A nanobody against the ribonuclease VapC

The binder covers a mostly helical surface of bacterial VapC, where nonpolar side chains lie among charged ones beside a short strand. All structures and binding outcomes here come from computation, not experiment.

Target sequence: MRARVVLADTGPLYAAVDPDDQYHARARAELDLLARQEIGVAVAYPTFAEAYTLVLYRLGSRRAVRFGQELLAGAALLNPSLQDYRQALARLGAHADLPMSLFDAVASVLAERLHLEVWTYDEHFRVLGTPLWRPREK

Starting nanobody: QVKLEESGGGLVQAGGSLRLSCAASGSTLFISSVGWFRQAPGKEREFVADIRLVGGSIYYADSVKGRFTIYRDNYKNTVYLQMNSLKPEDTAVYYCNALYPLKGARYWGQGTQVTVSS

Co-folded model of the target and the binder:
Amino acid sequence: MRARVVLADTGPLYAAVDPDDQYHARARAELDLLARQEIGVAVAYPTFAEAYTLVLYRLGSRRAVRFGQELLAGAALLNPSLQDYRQALARLGAHADLPMSLFDAVASVLAERLHLEVWTYDEHFRVLGTPLWRPREK
Amino acid sequence: QVKLEESGGGLVQAGGSLRLSCAASGSTLFISSVGWFRQAPGKEREFVADIRLVGGSIYYADSVKGRFTIYRDNYKNTVYLQMNSLKPEDTAVYYCNALYPLKGARYWGQGTQVTVSS
Repeated sequence: MRARVVLADTGPLYAAVDPDDQYHARARAELDLLARQEIGVAVAYPTFAEAYTLVLYRLGSRRAVRFGQELLAGAALLNPSLQDYRQALARLGAHADLPMSLFDAVASVLAERLHLEVWTYDEHFRVLGTPLWRPREK
Repeated sequence: QVKLEESGGGLVQAGGSLRLSCAASGSTLFISSVGWFRQAPGKEREFVADIRLVGGSIYYADSVKGRFTIYRDNYKNTVYLQMNSLKPEDTAVYYCNALYPLKGARYWGQGTQVTVSS
């Protein structure tokens, strides 16, 4: 059976491990739903680095190292190509008024190339036309 | 990787009680639920109960409602299954499982035997 994955953005990943985050309960419920649907989590390496850094700043180094170790053990880590970065910068240039990070633009390009939906709470992905994963009621 | 260790199985008379324990260790940060399945000889593995680790929602199979209680001890990172009013048809190997979202998969323990004599 072909493994199905969503490409996770920093927002849900961080929210899942910070009990004080406003999206904590939602992120954990969405992880449970993904798991029950047998859908795994992929993370682009730039997103992994960004999420690790946010956990480090907000929750400290011990929590950040554990977070990184568990992502490496459990998630599919995906390395964008040079061409993915070139396409991401072209898109950012075409939408110069959009305050979207290079991390997010690369994730959008990668998701399109690999036919993945993005798991995110960031509206900017919608402006780029990126397919988004949304909870489905069961 | 998630490691699950069951304990508390054994031989008990019909009408008696047992408490199973499942201790989780390793990559536990993202576990979404922990629960129990059982498998009697010659039968398919069947769901018994689980508990969602955030929110605390609890679910039981109809065959055990009112007799079994699942609960969590956050201090010990352990989930328990209290089994009361045991019947011979409860005889099975009981498996702890953890639902691990990153891989969209369940992790399983080695199992603990529960035998209920008439």

Numbering is sequential along each chain, not by an antibody scheme. Substitutions are always in the binder, and each variant is compared with the template, the best design so far.

Variant 1. R106N replaces a CDR3 arginine lying near the like charge of target Arg36. Introduced into the binder, it lowers predicted affinity. Asn106 makes no steady contact, while binder Tyr100 gains a hydrogen bond to target Glu70. Removing a repulsion might be expected to help, so the contacts do not explain the loss.

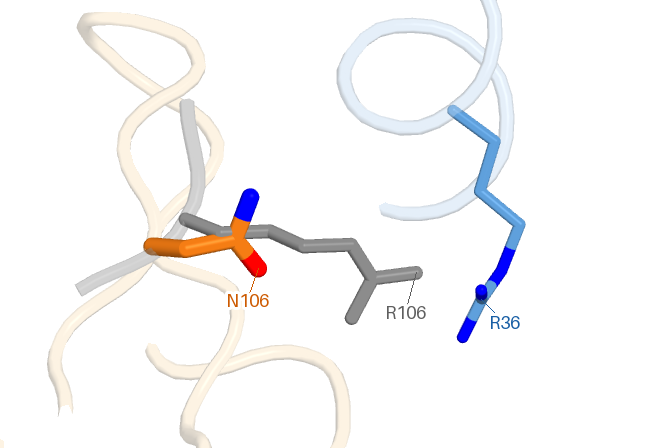
R106N beside target Arg36, with the old side chain gray, the new one orange and target residues blue. The close-ups each come from a single predicted structure, whose polar contacts are dashed; only those that persist from model to model count as bonds in the text.

Variant 2. K103H alters a CDR3 lysine resting against target Gly74. Relative to the template, it is predicted to bind about the same and is not kept. His103 hydrogen-bonds to the Gly74 backbone, but binder Pro101 loses target Ala35, so small changes may cancel.

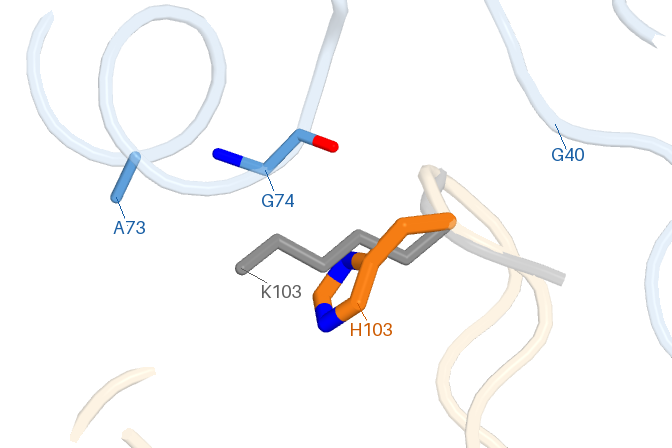
K103H with target Gly40, Ala73 and Gly74.

Variant 3. P101L changes a CDR3 proline that contacts target Leu31 and Ala35. Think of it as neutral for predicted binding; the template stays. Leu101 keeps Leu31 and trades Ala35 for Asp32, apparently an even exchange.

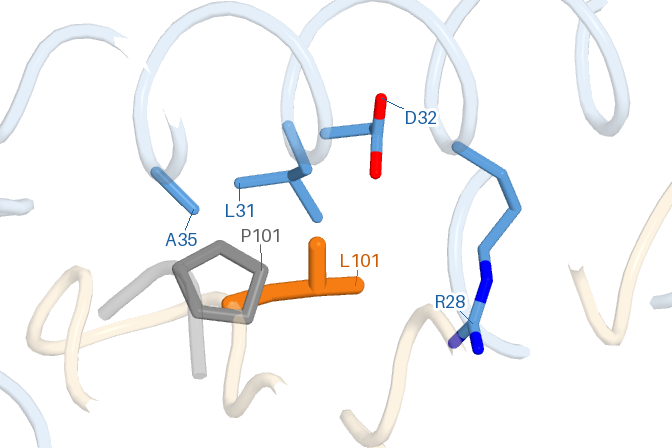
P101L with target Arg28, Leu31, Asp32 and Ala35.

Variant 4. L29W+I31D+R52Y spans CDR1 and CDR2. Binder Leu29 packs against target Val17, Phe67 and Glu70, the Ile31 backbone bonds to target Arg28, and Arg52 pairs with target Asp32. The computed verdict is a large loss. No reliable complex emerges. Tryptophan may crowd the site and tyrosine cannot form the salt bridge, but the effects cannot be separated.

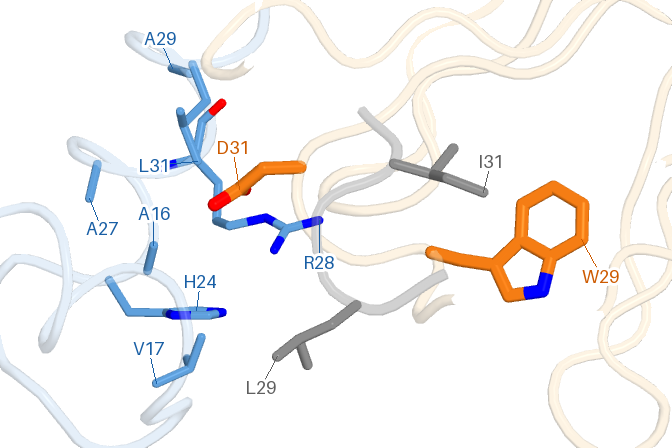
L29W and I31D, laid onto the template's pose, with target Val17, Arg28 and Leu31.

Variant 5. In S27N+S33D+L102I, the CDR1 residues Ser27 and Ser33 meet target Glu70 and Arg36, respectively. Leu102 in CDR3 bonds backbone to backbone with target Val41 and packs against Val41, Leu71 and Gly74. Were the binder to take on all three, predicted binding would fall sharply. The binding geometry becomes uncertain, and no single substitution can be blamed.

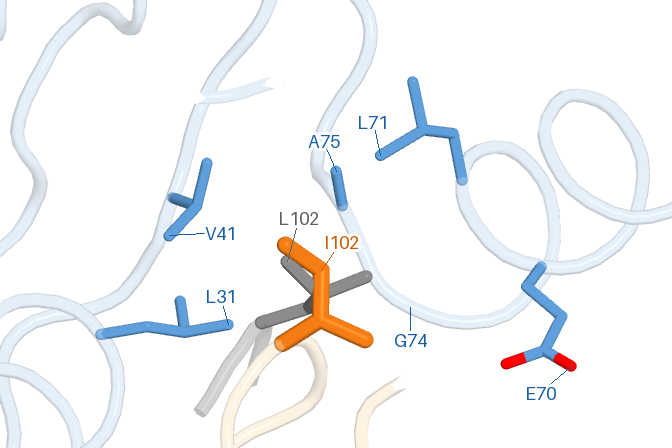
L102I with target Val41, Leu71 and Gly74.

Variant 6. G104A adds a methyl group in CDR3, where glycine only grazes target Ala35, Glu38, Ile39 and Gly40. It would seem to leave predicted affinity much higher, and the variant becomes the template. Ala104 packs against Glu38 and Ile39, probably filling a small gap, and may also stiffen the loop.

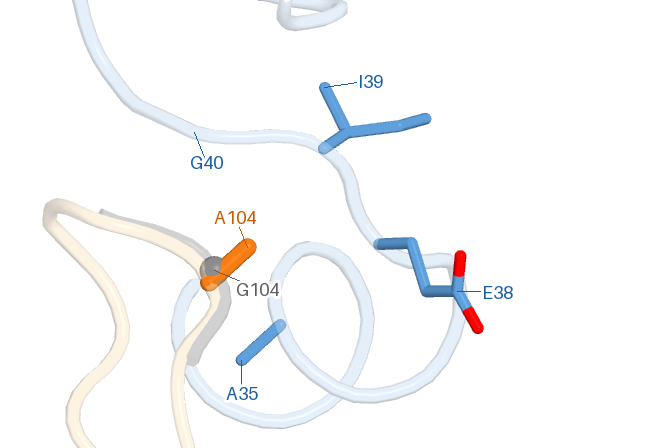
G104A with target Ala35, Glu38, Ile39 and Gly40.

Variant 7. L102D puts an acid in place of the leucine lying against target Val41, Leu71 and Gly74. Predicted affinity is severely compromised. The model finds no dependable docking, probably because a carboxylate is costly to bury on this nonpolar patch.

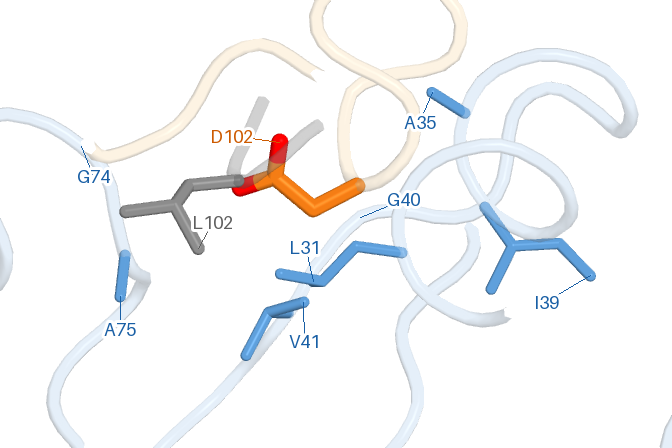
L102D, laid onto the template's pose, with target Leu31, Val41 and Gly74.

Variant 8. S32V+V54S+P101G touches all three CDRs. Binder Ser32 hydrogen-bonds to target Asp32, Val54 leans on target Arg28, and Pro101 on target Leu31. Relative to the template, the combination is predicted to bind better, and it is carried forward. Val32 packs against Leu31 and Asp32, Ser54 still meets Arg28, and Gly101 makes little contact. Valine may take over from proline in covering Leu31, though no substitution can be credited alone.

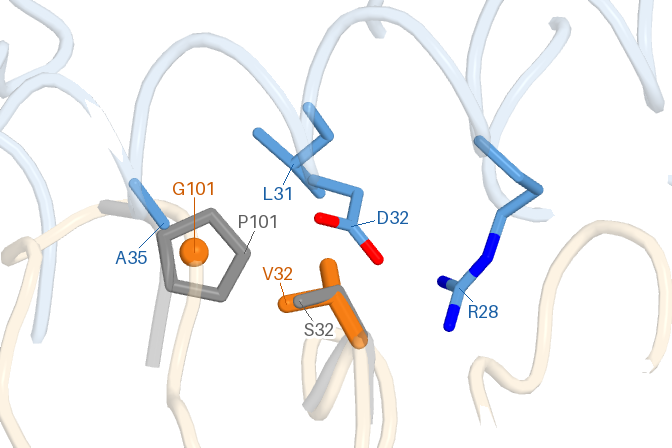
S32V and P101G with target Arg28, Leu31, Asp32 and Ala35.

Variant 9. R106N returns on the current template, where the arginine still sits near target Arg36. Think of it here as neutral for predicted binding; it is not adopted. Asn106 again has no lasting contact. In neither background does removing this charge help.

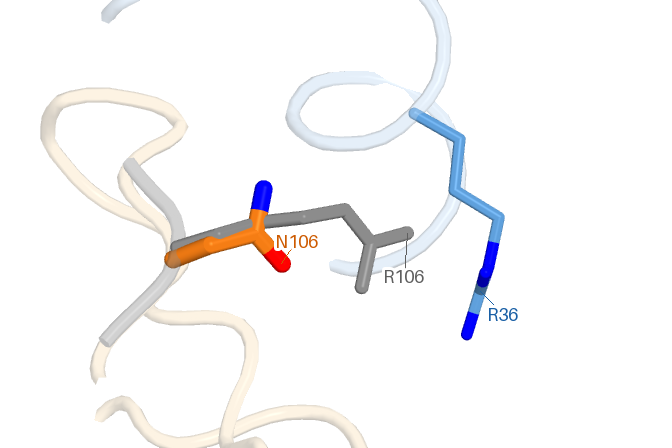
R106N with target Arg36.

Variant 10. V32T adds a hydroxyl where the CDR1 valine meets target Leu31 and Asp32. The computed verdict is neutral, and valine stays. Thr32 keeps both contacts and hydrogen-bonds to Asp32. The shared branched shape may suffice, with the new bond merely replacing one to water.

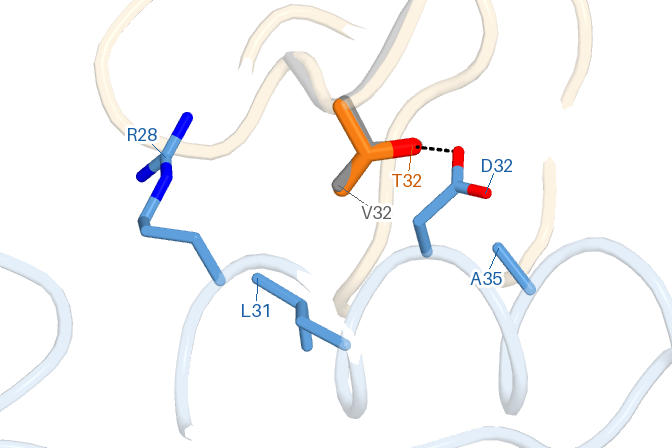
V32T with target Arg28, Leu31, Asp32 and Ala35.

Variant 11. A104W enlarges the CDR3 alanine, now lying against target Ala35 and Glu38. Were the binder to take it on, the expected result would be weaker binding. Trp104 keeps those contacts and also reaches Ile39. The site appears to suit a methyl group better than a bulky ring.

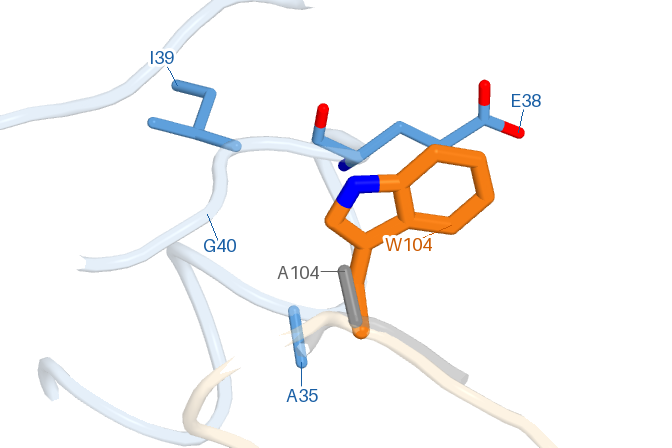
A104W with target Ala35, Glu38, Ile39 and Gly40.

Variant 12. L29I+L99S+L102V replaces three leucines. Leu29 contacts target Arg66, Phe67 and Glu70; Leu99 in CDR3 covers Ala35 and Arg36; Leu102 sits against Val41, Leu71, Gly74 and Ala75. Together they would seem to leave predicted affinity far lower. No credible pose is found. Altered branching and smaller side chains may loosen several contacts at once.

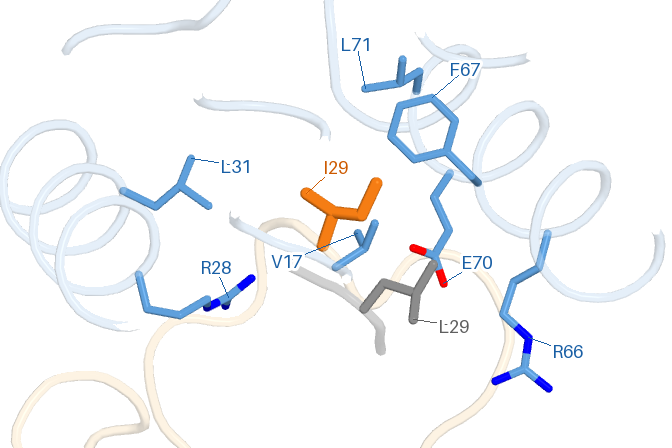
L29I with target Val17, Arg66, Phe67 and Glu70.

Variant 13. In I31Y+Y100R+G101S, the binder's Ile31 backbone bonds to target Arg28, Tyr100 in CDR3 bonds to target Glu70, and Gly101 skims target Leu31, Ala35 and Ile39. Introduced together, these substitutions greatly reduce predicted affinity. Tyr31 keeps its bond, Arg100 forms a salt bridge with Glu70, and Ser101 bonds to the Leu31 backbone. However, binder Thr28 and Leu29 lose their backbone bonds to Glu70, which may outweigh the additions.

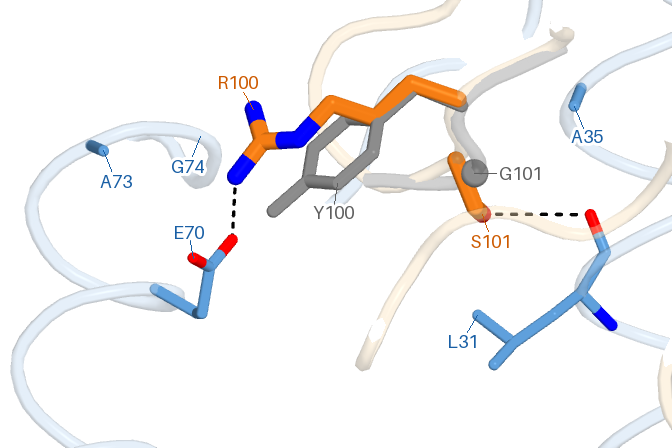
Y100R and G101S with target Leu31, Ala35 and Glu70.

Variant 14. F30S removes the CDR1 ring nestled among target Val17, Leu31, Phe67, Glu70 and Leu71. Relative to the template, it is predicted to bind far worse. Ser30 only brushes Glu70, and although binder Leu29 picks up Val17 and Leu71, the hydrophobic pocket is probably left underfilled.

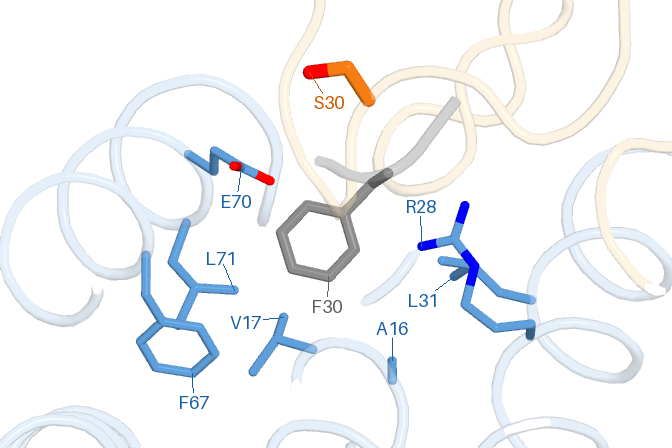
F30S with target Val17, Leu31, Phe67, Glu70 and Leu71.

Variant 15. K103S shortens a CDR3 lysine that by now scarcely reaches target Ala73 and Gly74. Think of it as an upgrade to predicted binding; it becomes the template. Ser103 has only a glancing contact with Gly74, so the contacts do not account for the gain.

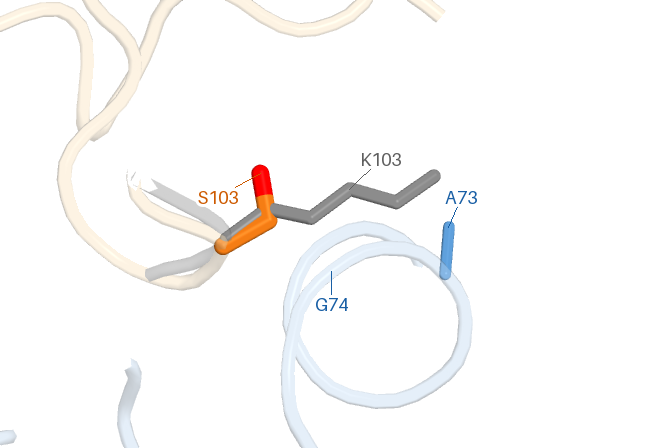
K103S with target Ala73 and Gly74.

Variant 16. G26K changes a CDR1 glycine whose backbone bonds to target Arg66. The computed verdict is a loss. Lys26 has no stable contact, and binder Thr28 loses its backbone bond to target Glu70. Glycine may permit a loop shape that lysine disfavors, and a positive charge near Arg66 could add to the cost.

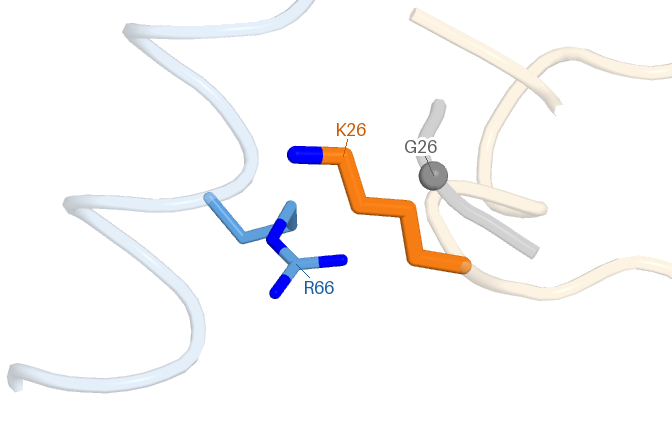
G26K with target Arg66.

Variant 17. Y100R, this time alone, replaces the tyrosine that hydrogen-bonds to target Glu70. Were the binder to take it on, predicted binding would weaken. Arg100 only skirts target Ala35, Ala73 and Gly74. Since the salt bridge in variant 13 also came with a loss, tyrosine probably offers a fit that opposite charge alone cannot replace.

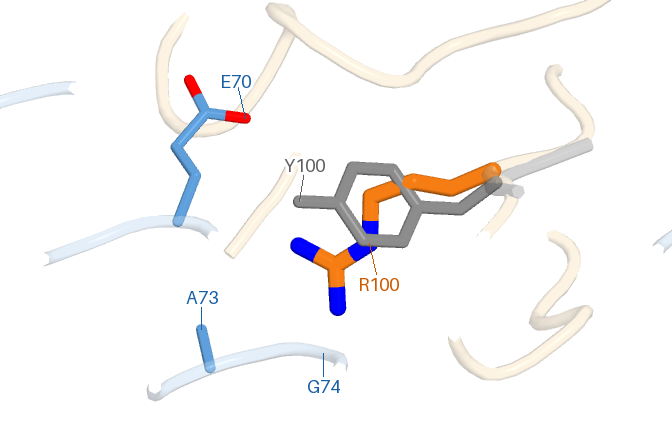
Y100R with target Glu70, Ala73 and Gly74.

The best design is variant 15, carrying S32V+V54S+P101G+K103S+G104A. Its interface is modelled with confidence, and it is predicted to bind far better than the starting nanobody.

Final sequence: QVKLEESGGGLVQAGGSLRLSCAASGSTLFIVSVGWFRQAPGKEREFVADIRLSGGSIYYADSVKGRFTIYRDNYKNTVYLQMNSLKPEDTAVYYCNALYGLSAARYWGQGTQVTVSS

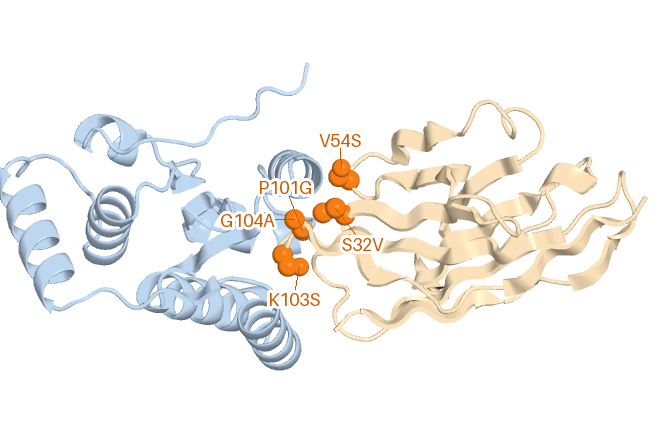
The final complex, with the target pale blue, the binder pale orange and side chains that differ from the start as orange spheres.

On this target, the predictions favor two hydrophobic anchors: binder Phe30 in the pocket around target Val17, Leu31, Phe67 and Leu71, and binder Leu102 against target Val41, Leu71 and Gly74. Binder Leu29 and Leu99 add packing, though they are changed only in combinations. The polar framework comprises CDR1 backbone bonds to target Arg28, Arg66 and Glu70, binder Tyr100 bonded to Glu70, and binder Ser33 and Asp50 meeting target Arg36.

Around these, the predictions favor small side chains in the binder: glycine at 26, valine or threonine at 32, serine at 103 and alanine at 104, with Ser54 and Gly101 supported only as part of a group. They disfavor serine at 30, an acid at 102, tryptophan at 104, lysine at 26 and arginine at 100. An extra hydrogen bond or the removal of a like charge does not by itself promise better predicted binding.